Design review of a minibinder against a Nif3-like protein

The target was the Nif3-like dinuclear metal center hexameric protein from Cellvibrionales.

Target sequence: MAVGRDELRTVLDSELRVSAFKDYCPNGLQVEGRDEINVLVSGVTACQALLDRAVALEADAVLVHHGYFWRGEDERLVGMKAKRIRTLLEAGISLFAYHLPLDCHPTLGNNAGLARAMGLQRWQGIDPENTTHPVFCGAFDEGTSLSDIVGRLEHELQREALVVGDPDWVIRSAAWCTGGGQGYIDEAASYGAELFITGEVSEQTIHVAREQGLAFVAAGHHATERFGARSLGQWIAERFGIDHHFVDIDNPA

Starting binder sequence: MKFKLVPAQVSDLPEEEVEKAAKKLAEKVNKLYEEGKLTLALPIRLKLPENGEIYGQVQRYKGKLYVTFQIETEKGVAMGALKLE

Folding the sequences together gives this model.
């Protein structure tokens, strides 16, 4: 079974509503490879190790959350970027990258995946009028403690998290943003969340959590962003009947 | 003031189907609001044809009042909001 490269591009750009997003990189097909896709490799970031694995797996396409051509990036194809792109071009492999659209997808996206990892049954974007805003929110059942939420997250993510707050606090309201969303902690506090979860932490994040009286969890940028690429890759494989391999290149950030 | 549909931006379902379900929710929400029975603590649930369901929850955001909703059917999922205006 196979899907055309341009058909896949059109389907994904539509499903992820790419045109609605203002982003820091081009979303969609970033590097053009062969026309037909039978084997798809997905991962978090289009690093050299992922690309080498894709070549070994005879991939026709690679799907990532973190691709290339970020705003402010040196435009020249030199050094590390040149080596990565040469690998793709020489192997005839297409690169698809979906950043904010894949964070925000309500069921396949990174924030939806994190909601499931915490054990939530329902979640939504925190801004009801802006579905491109990457902060999500949801509610836990009565009697759910911070320590229970953290225990479930660490199990699902297979890593330790940084935790601020009393482990015995009962959490009813949470907000989250996967990856580097620590800057949204003030919005989470203003919303009334009792817990804010993200991937990264800045030194001042801890002071905000303590002074605003909300719990904070940094669960890993990489760990919280495996969900989107893996789920989307699986969705593609089921929809088009192609082979899919999610490849996790270890990253402790 | 009445709760009115914010244009749905995330849906696996046809727009017309989402609008129809959202109108049913809006009727119930507005009745509860007029009767003083709409509370932040209570979810609102309605059954839809073909084993579908719409789930609504009262939410405040930046000083405005909404009922955010999720529609689940065998054909797919939609998410949206009603806004008090």
């Amino acid at each position: 079974m196979a899907v055309g490269r341009d058909e896949l591009r059109t389907v994904l750009d539509s499903e992820l509503r790419v045109s609605a997003f203002k982003d820091y990189c081009p979303n969609g097909l970033q590097v053009e490879g062969r026309d037909e896709i039978n084997v798809l490799v997905s991962g978090v970031t289009a690093c050299q190790a992922l690309l080498d694995r894709a070549v070994a797996l005879e991939a026709d396409a690679v799907l990532v959350h973190h691709g290339y051509f970020w705003r402010g990036e040196d435009e020249r194809l030199v050094g590390m970027k040149a080596k990565r792109i040469r690998t793709l071009l020489e192997a005839g492999i297409s690169l698809f990258a979906y950043h904010l659209p894949l964070d925000c997808h309500p069921t396949l996206g990174n924030n939806a995946g994190l909601a499931r990892a915490m054990g939530l049954q329902r979640w939504q974007g925190i801004d009801p009028e802006n579905t491109t805003h990457p902060v999500f929110c949801g509610a836990f059942d009565e009697g759910t403690s911070l320590s229970d939420i953290v225990g479930r997250l660490e199990h699902e993510l297979q890593r330790e998290a940084l935790v601020v707050g009393d482990p015995d606090w009962v959490i009813r309201s949470a907000a989250w943003c996967t990856g580097g969303g620590q800057g949204y902690i003030d919005e989470a506090a203003s919303y009334g969340a009792e817990l804010f979860i993200t991937g990264e932490v800045s030194e001042q994040t801890i002071h905000v959590a303590r002074e605003q009286g909300l719990a904070f969890v940094a669960a890993g940028h990489h760990a919280t962003e495996r969900f989107g690429a893996r789920s989307l890759g699986q969705w593609i494989a089921e929809r088009f009947g192609i082979d899919h391999h999610f490849v996790d290149i270890d990253n402790p950030a | 003031m009445k709760f009115k549909l914010v244009p749905a931006q995330v849906s696996d379902l046809p727009e017309e189907e989402v609008e129809k379900a959202a109108k049913k929710l809006a009727e119930k929400v507005n009745k509860l609001y007029e009767e003083g029975k709409l509370t932040l603590a209570l979810p609102i649930r309605l059954k839809l044809p073909e084993n579908g369901e719409i789930y609504g929850q009262v939410q405040r955001y930046k000083g405005k009042l909404y009922v955010t909703f999720q529609i689940e059917t065998e054909k797919g999922v939609a998410m949206g909001a009603l806004k008090l205006e």

All structures and changes in binding described here were computed, and none was measured.

Variant 1. When Q59V was introduced into the starting binder, the predicted verdict for binding was a large improvement. In strand 3, Gln59 had hydrogen-bonded to target Gln124 and the Ile126 backbone and rested against Tyr191, whereas valine only grazed Tyr191. Elsewhere, binder Gly80 gained a backbone hydrogen bond to target Gln124, binder Met79 reached the same residue, and binder Ala8 met target Glu129. The shorter, strand-favoring side chain may have let strand 5 settle against the target. This variant became the template, the best design so far and the basis for further substitutions.

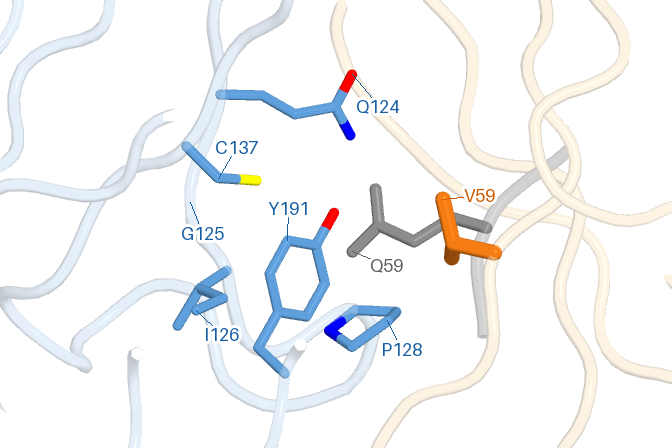
Q59V near target Gln124, Ile126 and Tyr191, with the old side chain in gray, the new one in orange and target residues in blue. These views use one predicted model apiece and draw its polar contacts as dashes; the description keeps to bonds found in a majority of the models.

Variant 2. With A8D, Y61W and G80H, the binder was predicted to associate far less readily than the template. Loop residue 8 lost its contact with target Glu129, plausibly through repulsion between acids, and His80 lacked the backbone bond to target Gln124. In strand 3, Trp61 still covered target Ile126, Asp127 and Pro128, but hydrogen-bonded to Asp127 instead of Glu187. The three contributions could not be separated, and none of the substitutions was kept.

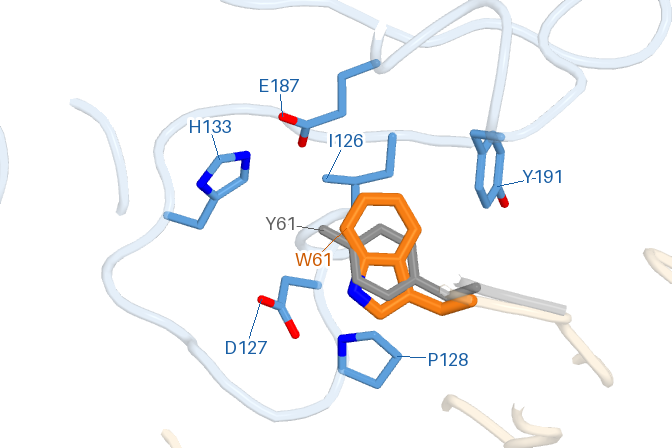
Y61W beside target Ile126, Asp127, Pro128 and Glu187.

Variant 3. The computed effect of A8M, K20E and M79N on binding was negative. Met8 found no stable partner to replace target Glu129, while Asn79 in strand 5 kept target Gln124 but no longer reached Pro106. Binder position 20, in helix 1, made no lasting contact in either form. Lost packing at positions 8 and 79 was therefore the likelier cause, and the template was retained.

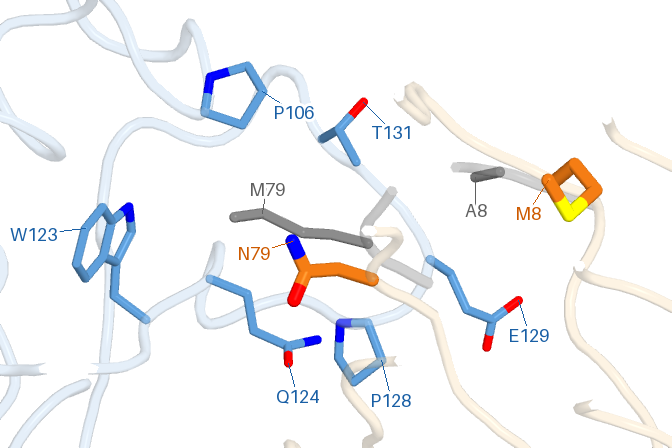
M79N and A8M with target Pro106, Gln124, Glu129 and Thr131.

Variant 4. The binder was changed by Q9V, D12Q and E72Y, and what followed was an enhancement of predicted binding. Loop residue Asp12 had sat near the like-charged target Glu15; glutamine removed that pairing and hydrogen-bonded to target Thr107. In strand 4, Tyr72 lay against target Arg122, which glutamate had hardly reached. Position 9 only brushed target Thr131 either way. Charge relief and aromatic packing were both plausible contributors, though neither was isolated. All three substitutions entered the template.

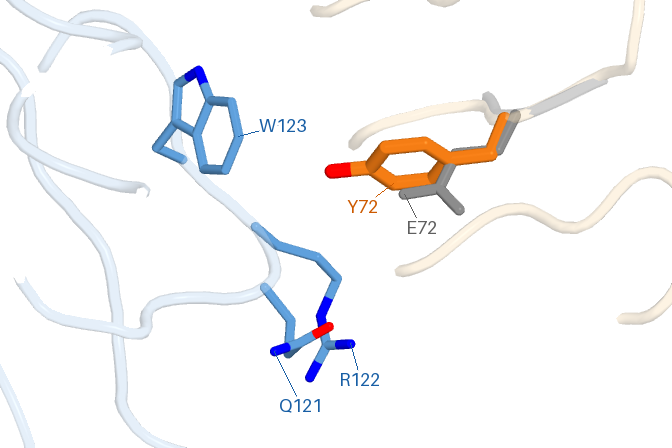
E72Y beside target Gln121, Arg122 and Trp123.

Variant 5. When A8M was introduced alone, the modelled verdict for binding was impairment. Ala8 had fitted against target Glu129, whereas methionine lay on Asn130 and Thr131. The new contacts apparently did not make up for the old one, suggesting that this loop position suited a small side chain. The template kept alanine.

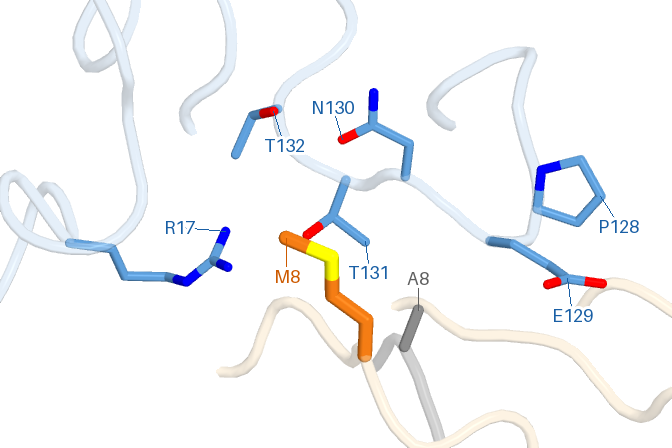
A8M near target Glu129, Asn130 and Thr131.

Variant 6. Carrying A8V, G80I and K83M, the binder was expected to associate far less readily than the template. The complex could not be modelled reliably, so the new contacts were unknown. In the template, Ala8 and Lys83 had both touched target Glu129, the lysine forming a salt bridge, and Gly80 had made its backbone bond to target Gln124. Losing the charge or crowding either small position might have been responsible. The variant was dropped.

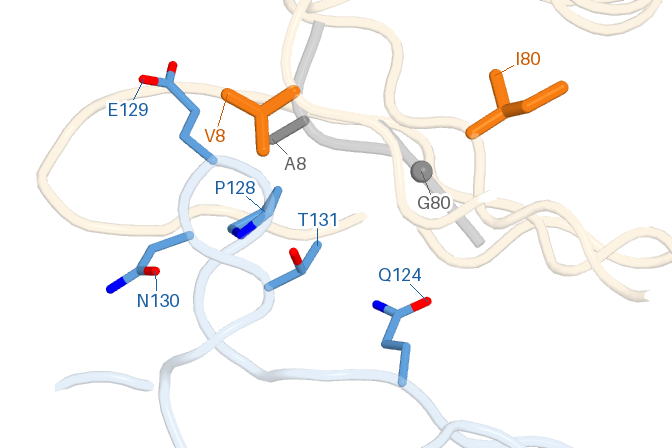
A8V and G80I with target Gln124, Pro128 and Glu129.

Variant 7. The predicted effect of M79Q on binding was neutral. Met79 had by now been in contact with target Pro106, Trp123 and Gln124. Glutamine kept Gln124 and traded the other packing for a hydrogen bond to the Trp123 backbone, while binder Tyr72 gained one to the backbone of target Gln121. Polar gains seemed to balance nonpolar losses, and methionine stayed.

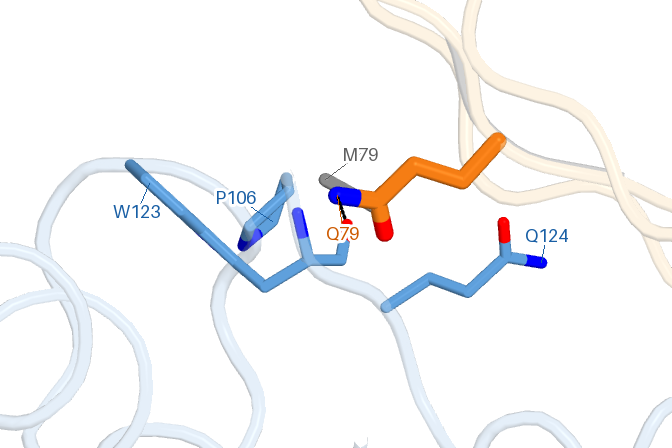
M79Q among target Pro106, Trp123 and Gln124.

Variant 8. The binder was changed by R60K, with no net effect on computed binding. Arginine and lysine at this strand 3 position both merely skimmed target Tyr191. The exchange preserved the charge and had little contact to disturb, and the template was unchanged.

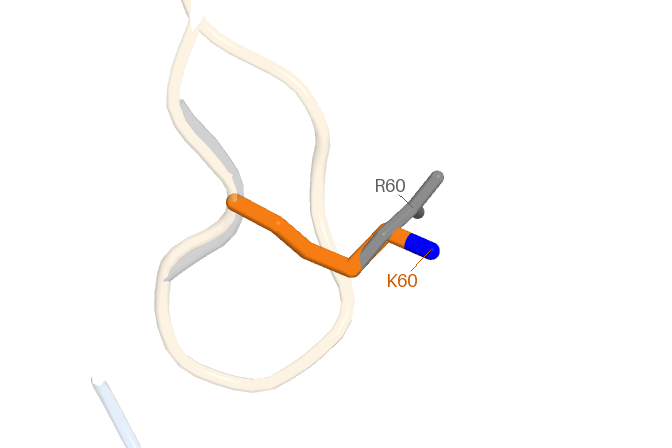
R60K, with no target residue near enough to be drawn.

Variant 9. When V10P was introduced, the predicted verdict for binding was severe impairment. Val10 had nestled against target Pro106 and Thr131, but proline left both and only grazed Arg17. Binder Ala8 also lost target Glu129. Proline restricts the backbone and may have reshaped the loop, which would explain why the loss spread to a nearby residue. Valine was retained.

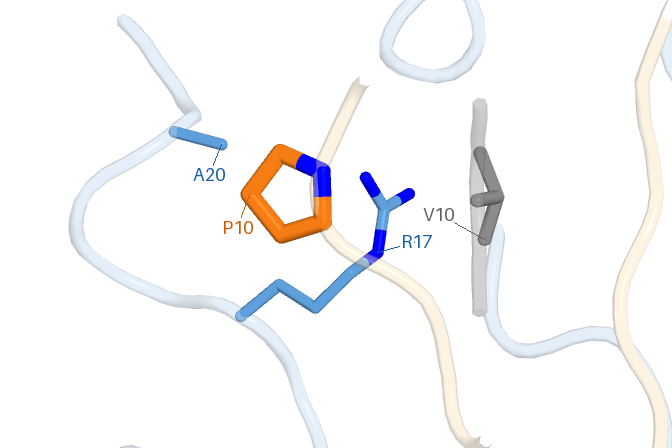
V10P near target Arg17 and Ala20, with the old binder laid onto the new pose.

Variant 10. With V6F, Y61V and G80S, the binder was modelled as associating far less readily than the template. Val61 kept only target Pro128, giving up the tyrosine's packing on Ile126 and Asp127 and its hydrogen bond to Glu187. Loop residue Phe6 still touched target Glu129, and Ser80 preserved the backbone bond. New salt bridges from binder Lys62 and Lys64 did not rescue the variant, which was discarded. Loss of the aromatic ring was the most evident explanation, but it was not tested alone.

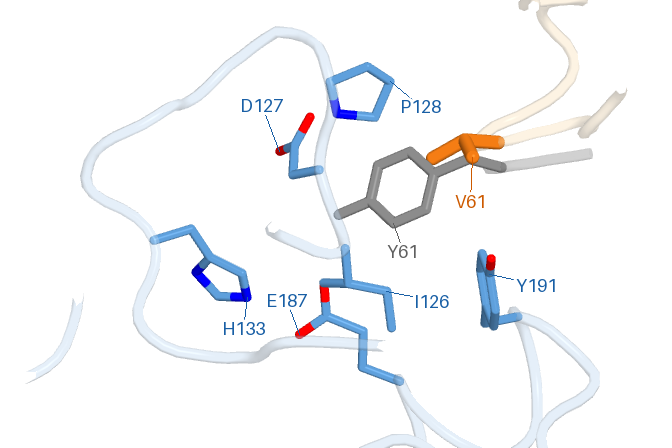
Y61V beside target Ile126, Asp127, Pro128 and Glu187.

Variant 11. The predicted effect of V10E, Y55Q and Y72D on binding was strongly negative. Glu10 kept the valine's partners and added a salt bridge to target Arg17, and Gln55 in strand 3 added a hydrogen bond to target Arg122. However, Asp72 lost Arg122, and binder Gln70 let go of target Gln124. Removing two aromatic rings from the arginine, or partly burying a charge at position 10, may have cost more than the polar contacts returned. The template stood.

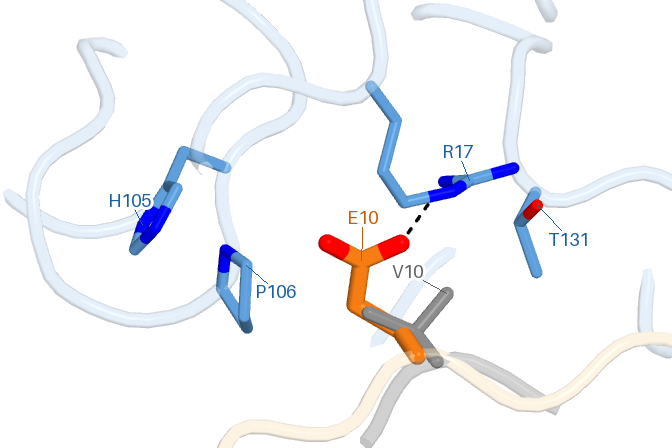
V10E among target Arg17, His105, Pro106 and Thr131.

Variant 12. The binder was changed by R60E, and no net change in expected binding followed. Glutamate made the same glancing contact with target Tyr191 as arginine had. Tolerance of a charge reversal suggested that this side chain contributed little across the interface. Arg60 remained.

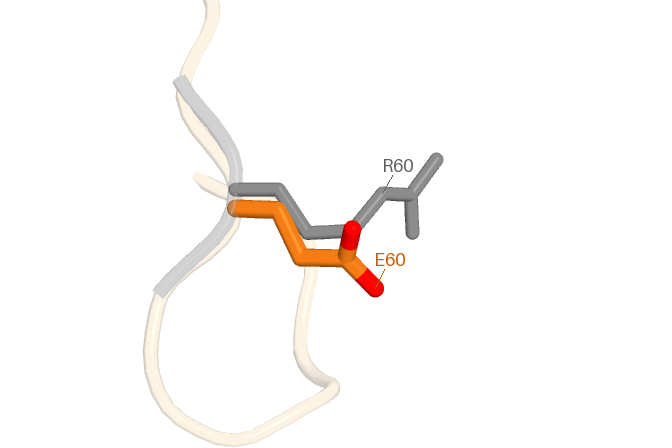
R60E, with no target residue within drawing range.

Variant 13. When Q70Y was introduced, the computed verdict for binding was essentially no change. In strand 4, Gln70 had touched and hydrogen-bonded to target Gln124, whereas tyrosine leaned on Arg122 and Trp123. Meanwhile, binder Tyr72 lost target Arg122 and binder Val77 lost target Thr107. The ring appeared to redistribute contacts without a net gain, and it was not adopted.

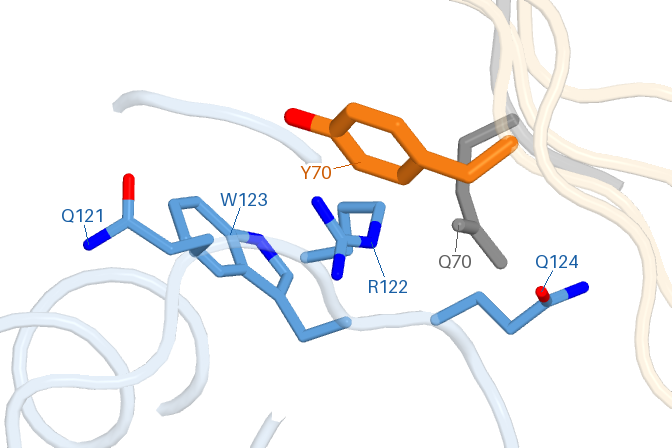
Q70Y beside target Arg122, Trp123 and Gln124.

Variant 14. Bearing Y55F, F69A and G80A, the binder was predicted to associate less readily than the template. Phe55 still lay on target Arg122, position 69 in strand 4 remained marginal, and Ala80 kept the backbone bond to target Gln124. Apart from binder Ala81 losing target Pro128, the contacts explained little. Removing Phe69 might have weakened the binder's own packing. The variant was set aside.

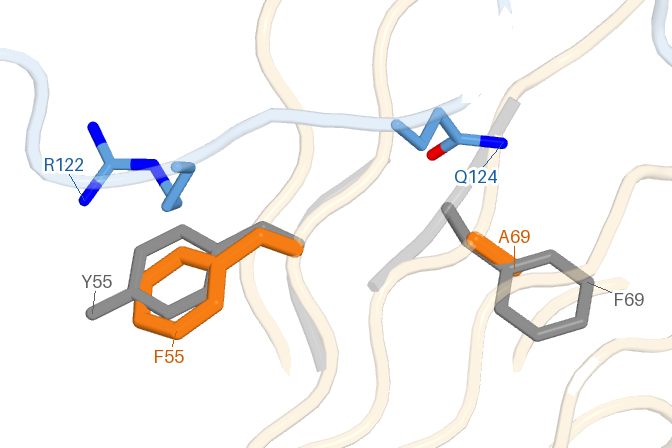
Y55F and F69A with target Arg122 and Gln124.

Variant 15. The modelled effect of R60V on binding was neutral. Valine, like arginine, scarcely reached target Tyr191. Basic, acidic and nonpolar residues had thus performed alike here, consistent with a peripheral position. The template kept arginine.

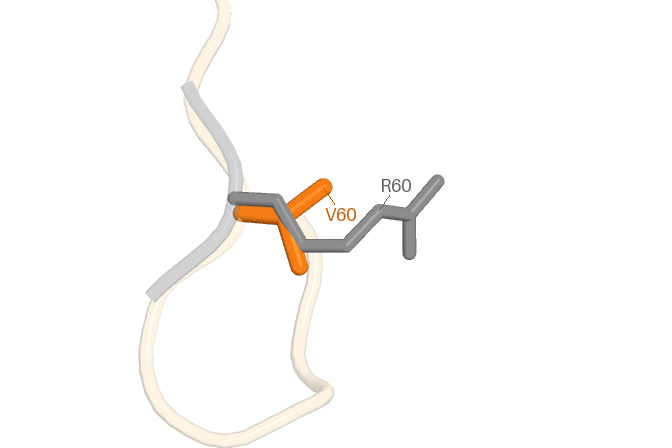
R60V, with no target residue close enough to appear.

Variant 16. The binder was changed by K20E, P43E and M79I, and impairment of predicted binding followed. Position 20 still had no steady partner, and Glu43 in strand 2 made only a faint new contact with target Arg122. Ile79 kept target Gln124 but lost Pro106 and Trp123, while binder Gly80 lost its backbone bond and Ala81 its contact with target Pro128. Branching near the backbone may have unseated strand 5, although the other substitutions could have contributed. None was carried forward.

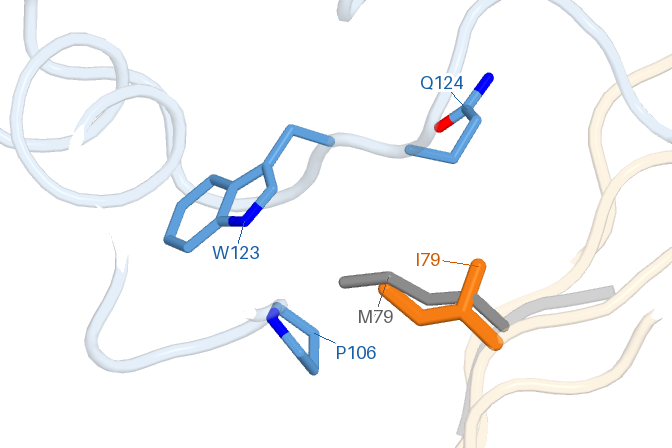
M79I among target Pro106, Trp123 and Gln124.

The best design was variant 4, which carried Q9V, D12Q, Q59V and E72Y. It was predicted to bind far better than the starting binder, and its interface was modelled with confidence.

Final binder sequence: MKFKLVPAVVSQLPEEEVEKAAKKLAEKVNKLYEEGKLTLALPIRLKLPENGEIYGQVVRYKGKLYVTFQIYTEKGVAMGALKLE

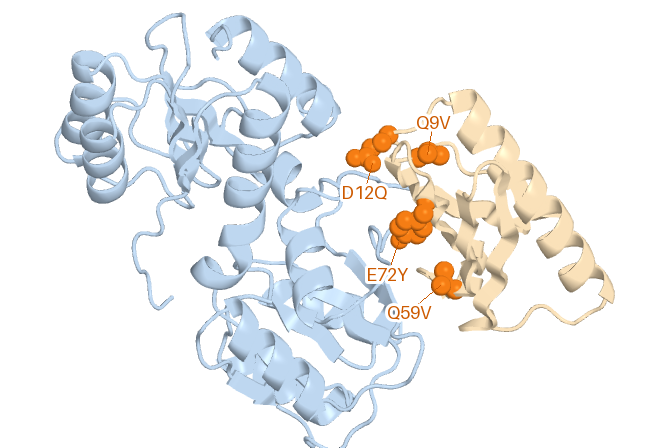
The whole final complex, with the target in pale blue, the binder in pale orange and the side chains that differ from the start as orange spheres.

Overall, the predictions favored a binder whose strand 5 lay against target Gln124, with a compact valine at binder position 59 and a backbone hydrogen bond from Gly80. Every replacement of Gly80 fared worse, though always alongside other substitutions. Binder position 79 suited a long, unbranched side chain, either methionine or glutamine; asparagine and isoleucine appeared only in unfavorable combinations.

The favored design placed binder Tyr61 across target Ile126 to Pro128 with a hydrogen bond to Glu187, and binder Tyr55 and Tyr72 against target Arg122. Binder Val6, Ala8, Tyr66 and the positively charged Lys83 surrounded target Glu129, although Tyr66 was never varied. In the binder's loop, the predictions favored a small residue at position 8, valine at 10 against target Pro106 and Thr131, and probably a neutral polar residue at 12. Binder position 60 tolerated every substitution tried, and position 70 accepted tyrosine. The predictions argued against bulk at binder position 8 and proline at 10 and, less directly, against removing the interface's aromatic rings, even where new salt bridges formed.